Interviewer: The target is a PepSY domain-containing protein from Amaricoccus.

Target sequence: MRIVPLAFAATLTALPAAAQNLPPANSLPLSEVVAKVEKTQPVRVFTEIEWEDDGYWDFDFINTDNRRARIRIDPFSGEPWSRRR

Starting binder: SRRARRPARASLTIDREEGVVTLILRVEARGRPRLPDVTVMRYSPEEYRENRREILDRAAERMRRELEAAAAA

This is the structural model for those sequences.
């Protein structure tokens, strides 16, 4: 089933795919993403949680040691995000 | 009409200090009037702890609606 050579999939409506400007509908709910971050990071205050159009949650927070930290989170796994080639 | 180069942005603060849990939702709409820029929601620590899922999912739903409205404009 190799349909890769056609640009057929690029004809979705001009509305942004959920992956570009919105959290994808089939991704984890924010409550679960937040819970996962809290389990792995010593968060005291979430200063900013923002969806980025590159396809990740951007978490800015202050740790229990009062240091600032930032982590990018994959919306599907709740794990640290990394750009893929 | 007017339109910005980027869609709206939405961000959330969760602050549990001072004996109250404060959620601050900020929406920056570009080039068009939108809902108020800042929404503040406050909960007792007990209320937040017992209802955290509902509270956060409601905030995320509002963020989604704001981002969808901006994208549809």
């Amino acid at each position: 089933m190799r349909i890769v050579p056609l640009a057929f999939a690029a004809t979705l409506t001009a509305l942004p795919a959920a992956a570009q400007n919105l959290p994808p509908a089939n991704s984890l709910p924010l409550s679960e993403v937040v819970a996962k971050v809290e389990k792995t990071q010593p968060v005291r205050v979430f200063t900013e949680i923002e969806w980025e159009d590159d396809g990740y949650w951007d978490f800015d927070f202050i740790n229990t040691d009062n240091r600032r930290a930032r982590i990018r989170i994959d919306p599907f796994s709740g794990e640290p995000w990394s750009r893929r080639r | 009409s007017r339109r910005a180069r980027r869609p709206a942005r939405a961000s959330l603060t969760i602050d549990r200090e001072e004996g109250v849990v404060t959620l601050i939702l900020r929406v920056e709409a570009r080039g068009r009037p939108r809902l108020p820029d800042v929404t503040v929601m406050r909960y007792s620590p007990e209320e937040y702890r017992e209802n955290r899922r509902e509270i956060l999912d409601r905030a995320a739903e509002r963020m989604r609606r704001e981002l969808e409205a901006a994208a549809a404009a």

Every structure and every effect on binding discussed here is computed, not measured.

What does the first variant, R16→S + L67→M, do?

Designer: The binder's strand residue R16 forms a salt bridge with target E38, and its helix residue L67 rests on target L22. With these edits, predicted binding is much weaker. M67 keeps its contact, but S16 only grazes target V45, and binder I14 loses a backbone hydrogen bond to target F46. Serine may be too small to support this end of the strand. The starting design remains the reference.

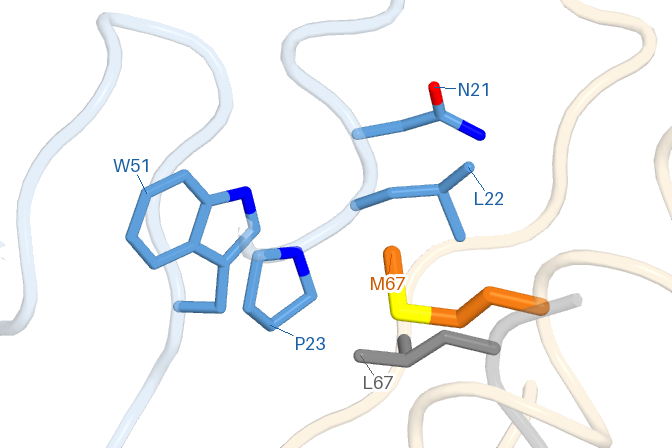
L67→M beside target L22, with the old side chain gray, the new one orange and target residues blue. Dashes in these pictures mark polar contacts in a single prediction; only those that persist from model to model count as bonds in the text.

Interviewer: What about D57→Y + M63→W?

Designer: In the helix, D57 hydrogen-bonds to target S31 and M63 lies against target W57. Predicted affinity falls sharply. W63 touches more of the target, adding L30, I49 and E50, but Y57 hardly meets S31. Losing aspartate's hydrogen bonds may outweigh the extra packing.

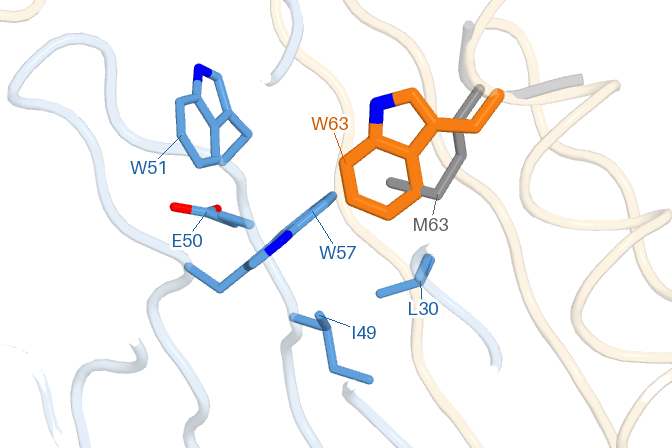
M63→W near target L30, I49 and W57, with the old binder overlaid on the new pose.

Interviewer: And L12→W + D15→Y + R64→L?

Designer: L12 pairs its backbone with target I49, D15 touches target V45, and R64 hydrogen-bonds to the backbone of target P23. The modelled interface deteriorates severely. No reliable pose emerges, so contacts cannot explain why.

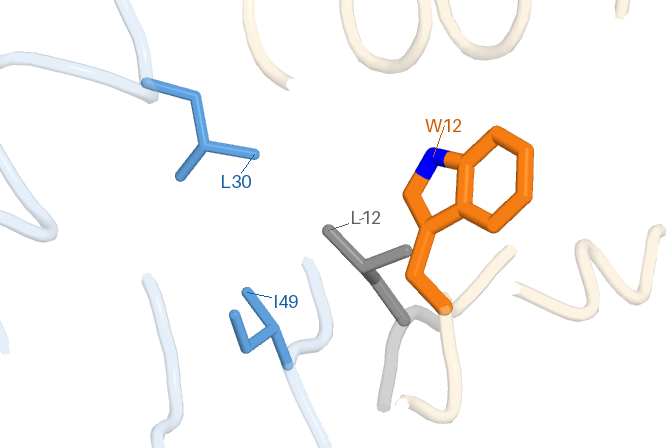
L12→W beside target L30 and I49.

Interviewer: How does S11→Y + M63→E + L67→M fare?

Designer: The original residues touch the target's E48, W57 and L22, respectively. The combination is predicted to be strongly deleterious. The binder shifts: Y11 adds target E50, but E63 has no lasting contact and M67 only brushes target Q20. A charged glutamate probably suits the aromatic surface of W57 poorly.

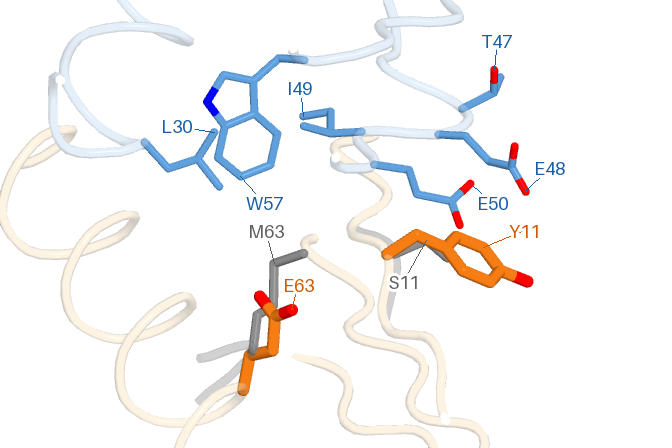
S11→Y + M63→E near target E48, E50 and W57.

Interviewer: What happens with L12→H + A71→Y?

Designer: L12 pairs with target I49, while A71, near the helix's end, has no stable partner. Predicted affinity is far lower, and the binder cannot be placed with confidence. A polar histidine might disturb the strand pairing, though neither edit is tested alone.

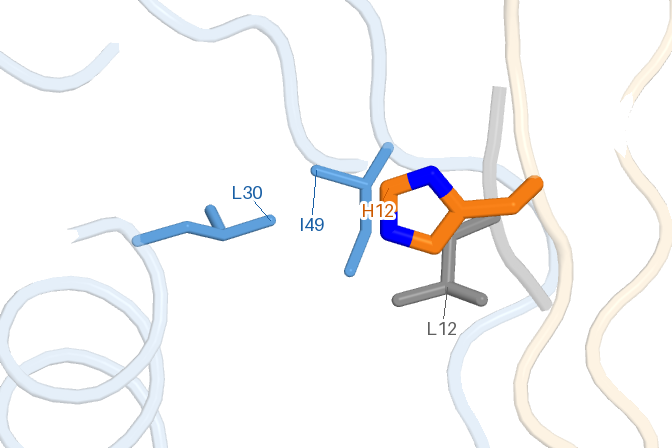
L12→H next to target L30 and I49.

Interviewer: And E17→M + A60→I + E68→I?

Designer: E17 forms a salt bridge with target R44 and touches V45, A60 sits on target L30, and E68 on target L22. Predicted binding is weaker. M17 and I68 lose their contacts, I60 meets target W57 instead, and binder D57 loses its bond to the backbone of target S31. Both the missing charge pair and the bulk at 60 may contribute.

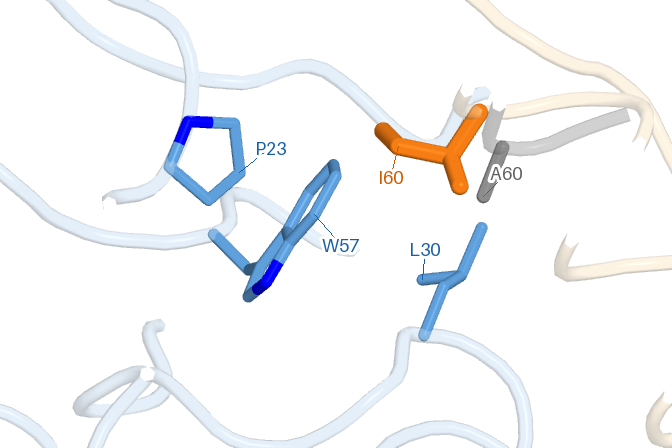
A60→I among target P23, L30 and W57.

Interviewer: What does R9→K + I14→M do?

Designer: R9 makes a salt bridge with target E50. I14 lies against target F46 and I49 and bonds to the F46 backbone. Predicted affinity falls steeply. K9 scarcely reaches E50, and M14 retains only the packing against F46. Although charge and hydrophobicity are conserved, side-chain shape seems to matter along this strand.

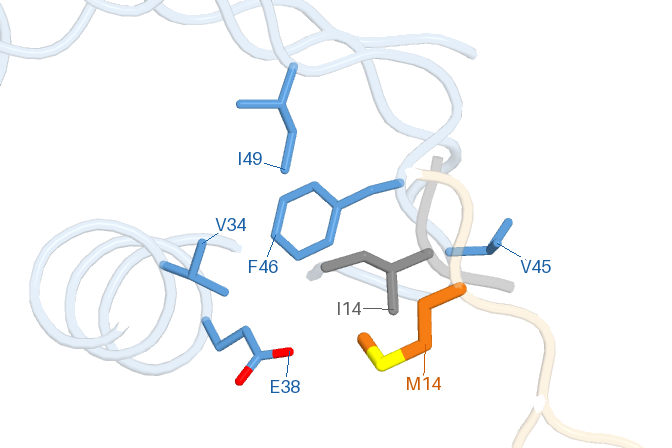
I14→M near target V34, F46 and I49.

Interviewer: What about L56→D + E68→A?

Designer: L56 covers target S31 and V34, and E68 touches target L22. These edits are predicted to be highly deleterious, leaving no trustworthy pose. The cost of burying a charge against valine is a plausible cause.

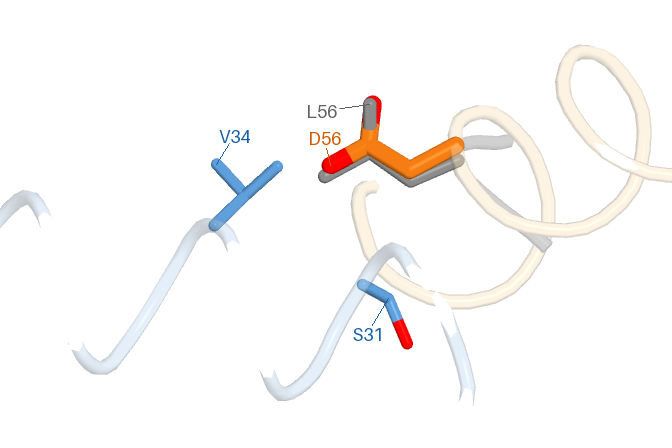
L56→D beside target S31 and V34.

Interviewer: And S11→T + R52→K + A71→L?

Designer: S11 touches target E48, R52 touches target A35 and pairs with E38, and A71 has no stable partner. The modelled interface improves. T11 keeps its contact, K52 keeps the salt bridge, and L71 reaches target N21 and L22. Binder I14 also switches its backbone bond from target F46 to T47. Leucine's added packing may help, as may threonine's preference for strands, but neither is isolated. All three edits carry forward as the new reference.

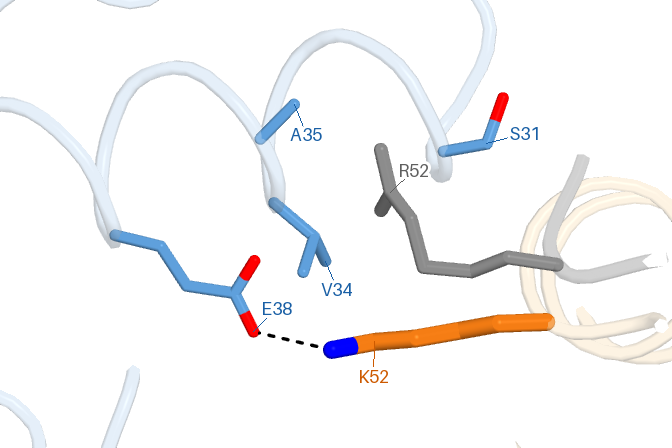
R52→K near target A35 and E38.

Interviewer: How does L12→F + L56→Q compare?

Designer: L12 pairs with target I49, and L56 rests on target S31 and V34. Predicted binding is far weaker. Both replacements keep those contacts, so the contacts don't explain it. Phenylalanine may fit less well, or glutamine may be too polar beside V34.

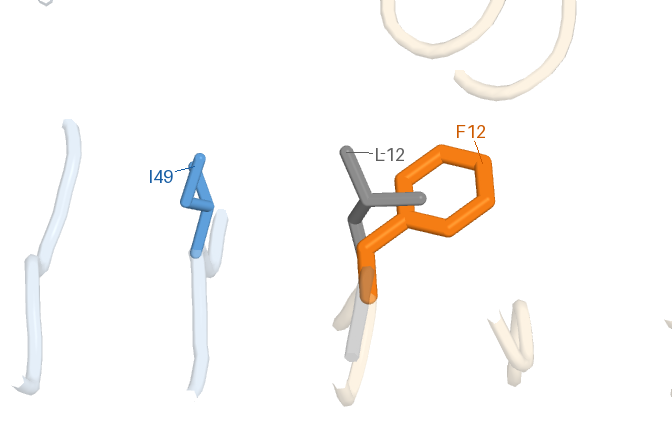
L12→F next to target I49.

Interviewer: What happens with A10→L + L12→I + I14→N?

Designer: A10 skims target I49, E50 and W51, while L12 and I14 make backbone bonds to target I49 and T47. Predicted affinity is much lower. Both bonds disappear, although I12 still touches I49, and L10 and N14 make only glancing contacts. Disrupted strand pairing is the likely reason.

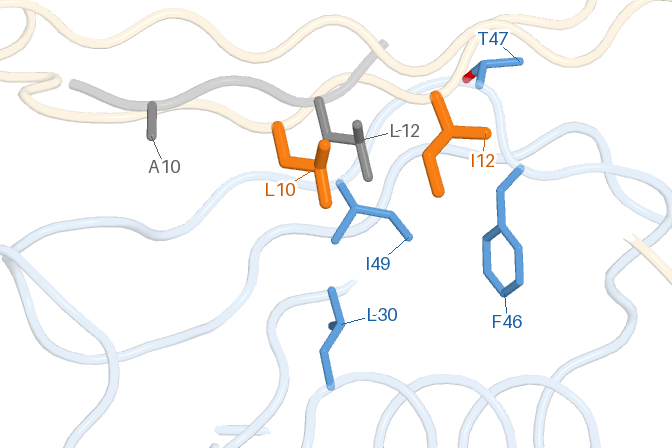
A10→L + L12→I near target L30 and I49, with the old binder overlaid on the new pose.

Interviewer: And L12→M + R16→D + R64→W?

Designer: In the reference, L12 pairs with target I49, R16 touches target V45 and bonds to the F46 backbone, and R64 bonds to the backbone of target P23. The modelled interface deteriorates. M12 keeps its pairing, and W64 trades the hydrogen bond for packing against target L22, P23, W51 and W57. D16 loses contact, and binder L71 leaves target L22. Those losses may outweigh the new packing.

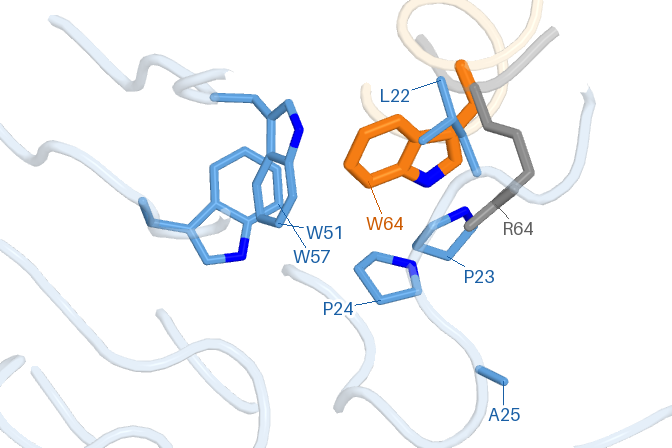
R64→W among target L22, P23, W51 and W57.

Interviewer: What does R16→W + P33→G do?

Designer: R16 contacts target V45 and the F46 backbone, while P33, in a binder loop, has no lasting target contact. Predicted affinity rises. W16 keeps both interactions and G33 gains none, so the contacts offer no clear explanation. Tryptophan may cover V45 better while still donating a hydrogen bond, or glycine may relax the loop. Both edits join the reference.

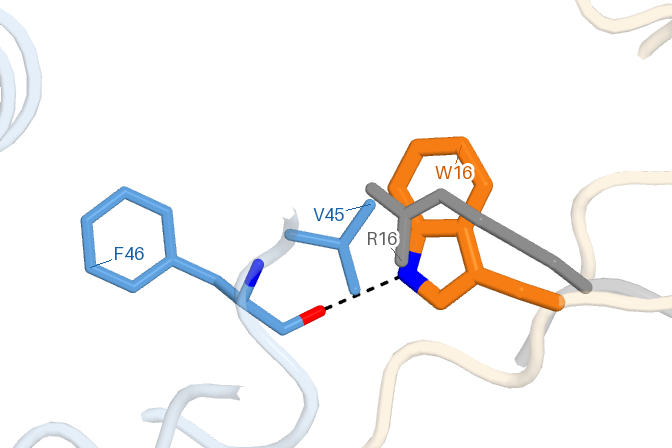
R16→W beside target V45 and F46.

Interviewer: What about A10→M + A60→F?

Designer: A10 brushes target E50 and W51, and A60 sits on target L30. The pair is predicted to be deleterious. M10 gains packing against target L22 and P23 and a backbone bond to W51, and F60 adds target W57. However, the binder's loop residue R6 loses its salt bridges to target E50 and E52 and its bond to W51. The added bulk may displace more useful interactions.

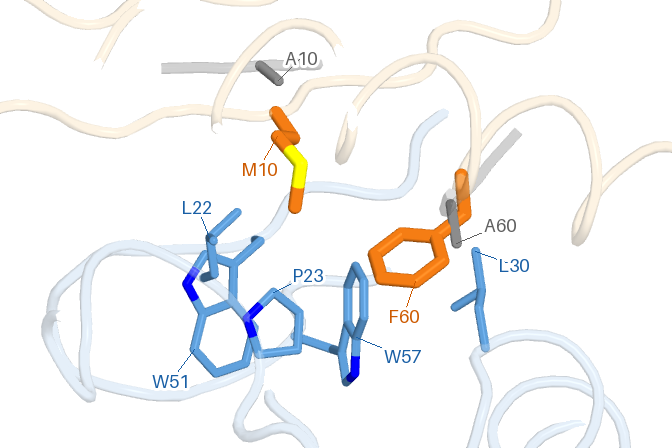
A10→M + A60→F near target L22, L30, W51 and W57.

Interviewer: How does L12→Y + I14→L + R53→H fare?

Designer: L12 and I14 lie along the target's strand at F46, T47 and I49, and R53 touches target S31. Predicted binding is much weaker, with no dependable pose to inspect. Every variant with a ring at 12 fares poorly, suggesting limited room, though each carries other edits.

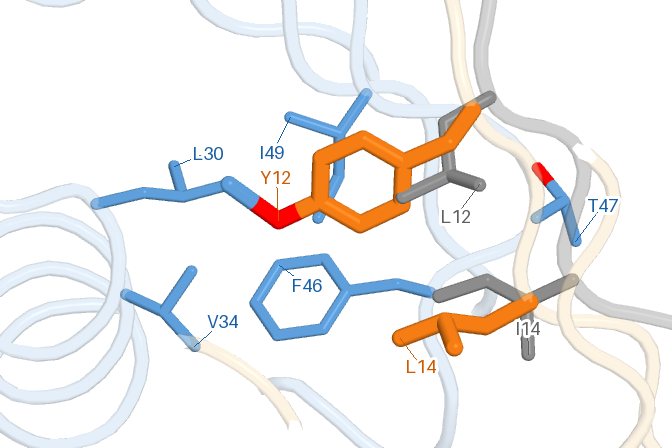
L12→Y + I14→L near target L30, F46 and I49.

Interviewer: And I14→T + R53→D + A60→G?

Designer: I14 lies against target F46 and T47, R53 against target S31, and A60 against target L30. Predicted affinity is lower. T14 keeps its backbone pairing but trades packing for a hydrogen bond to the F46 backbone, while binder W16 loses its bond there. D53 still touches S31, but G60 hardly reaches L30. Reduced hydrophobic packing and a less stable helix could both contribute.

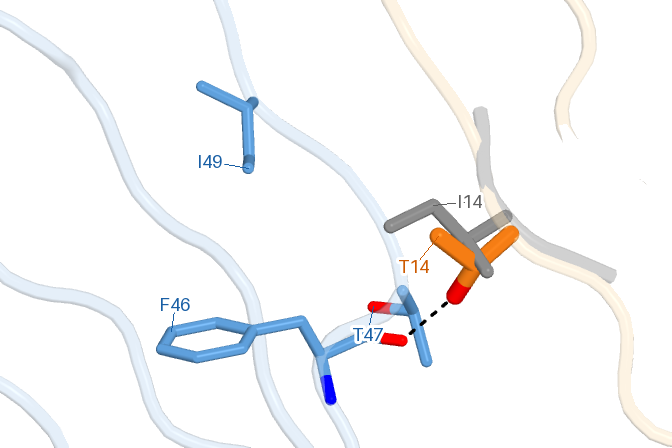
I14→T beside target F46, T47 and I49.

Interviewer: Which design is best overall?

Designer: The one carrying S11→T + R16→W + P33→G + R52→K + A71→L. Its predicted binding is much stronger than the starting design's, and its interface is modelled with confidence.

Final binder: SRRARRPARATLTIDWEEGVVTLILRVEARGRGRLPDVTVMRYSPEEYRENKREILDRAAERMRRELEAALAA

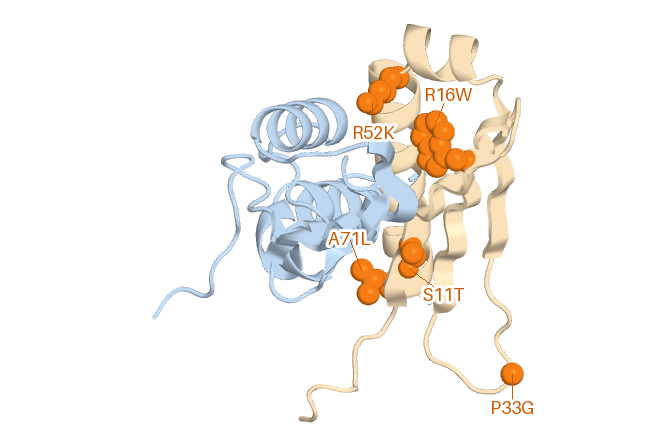
The final complex, with the target pale blue, the binder pale orange and side chains that differ from the start as orange spheres.

Interviewer: What does this target want from a binder?

Designer: The predictions favor a strand paired with the target's strand, with a helix packed alongside. Because the edits come in groups, individual preferences are inferences.

On the binder's strand, they favor leucine at 12 and isoleucine at 14, pairing with target I49 and T47, threonine at 11, and a large hydrogen-bond donor such as tryptophan at 16. Arginines at 3, 6 and 9 complement the target's acidic E50, E52 and D54.

On the helix, they favor a positive charge at 52 for target E38, aspartate at 57 for target S31, and arginine at 64 for the backbone of target P23. Nonpolar residues supply much of the packing: L56 on target V34, a small A60 on target L30, M63 on target W57, and L67 and L71 on target L22.

They disfavor rings at 12, short polar residues at 16, polar replacements at 14, 56 or 63, and either bulk or glycine at 60. Extra contacts are a poor guide when they cost existing hydrogen bonds or salt bridges.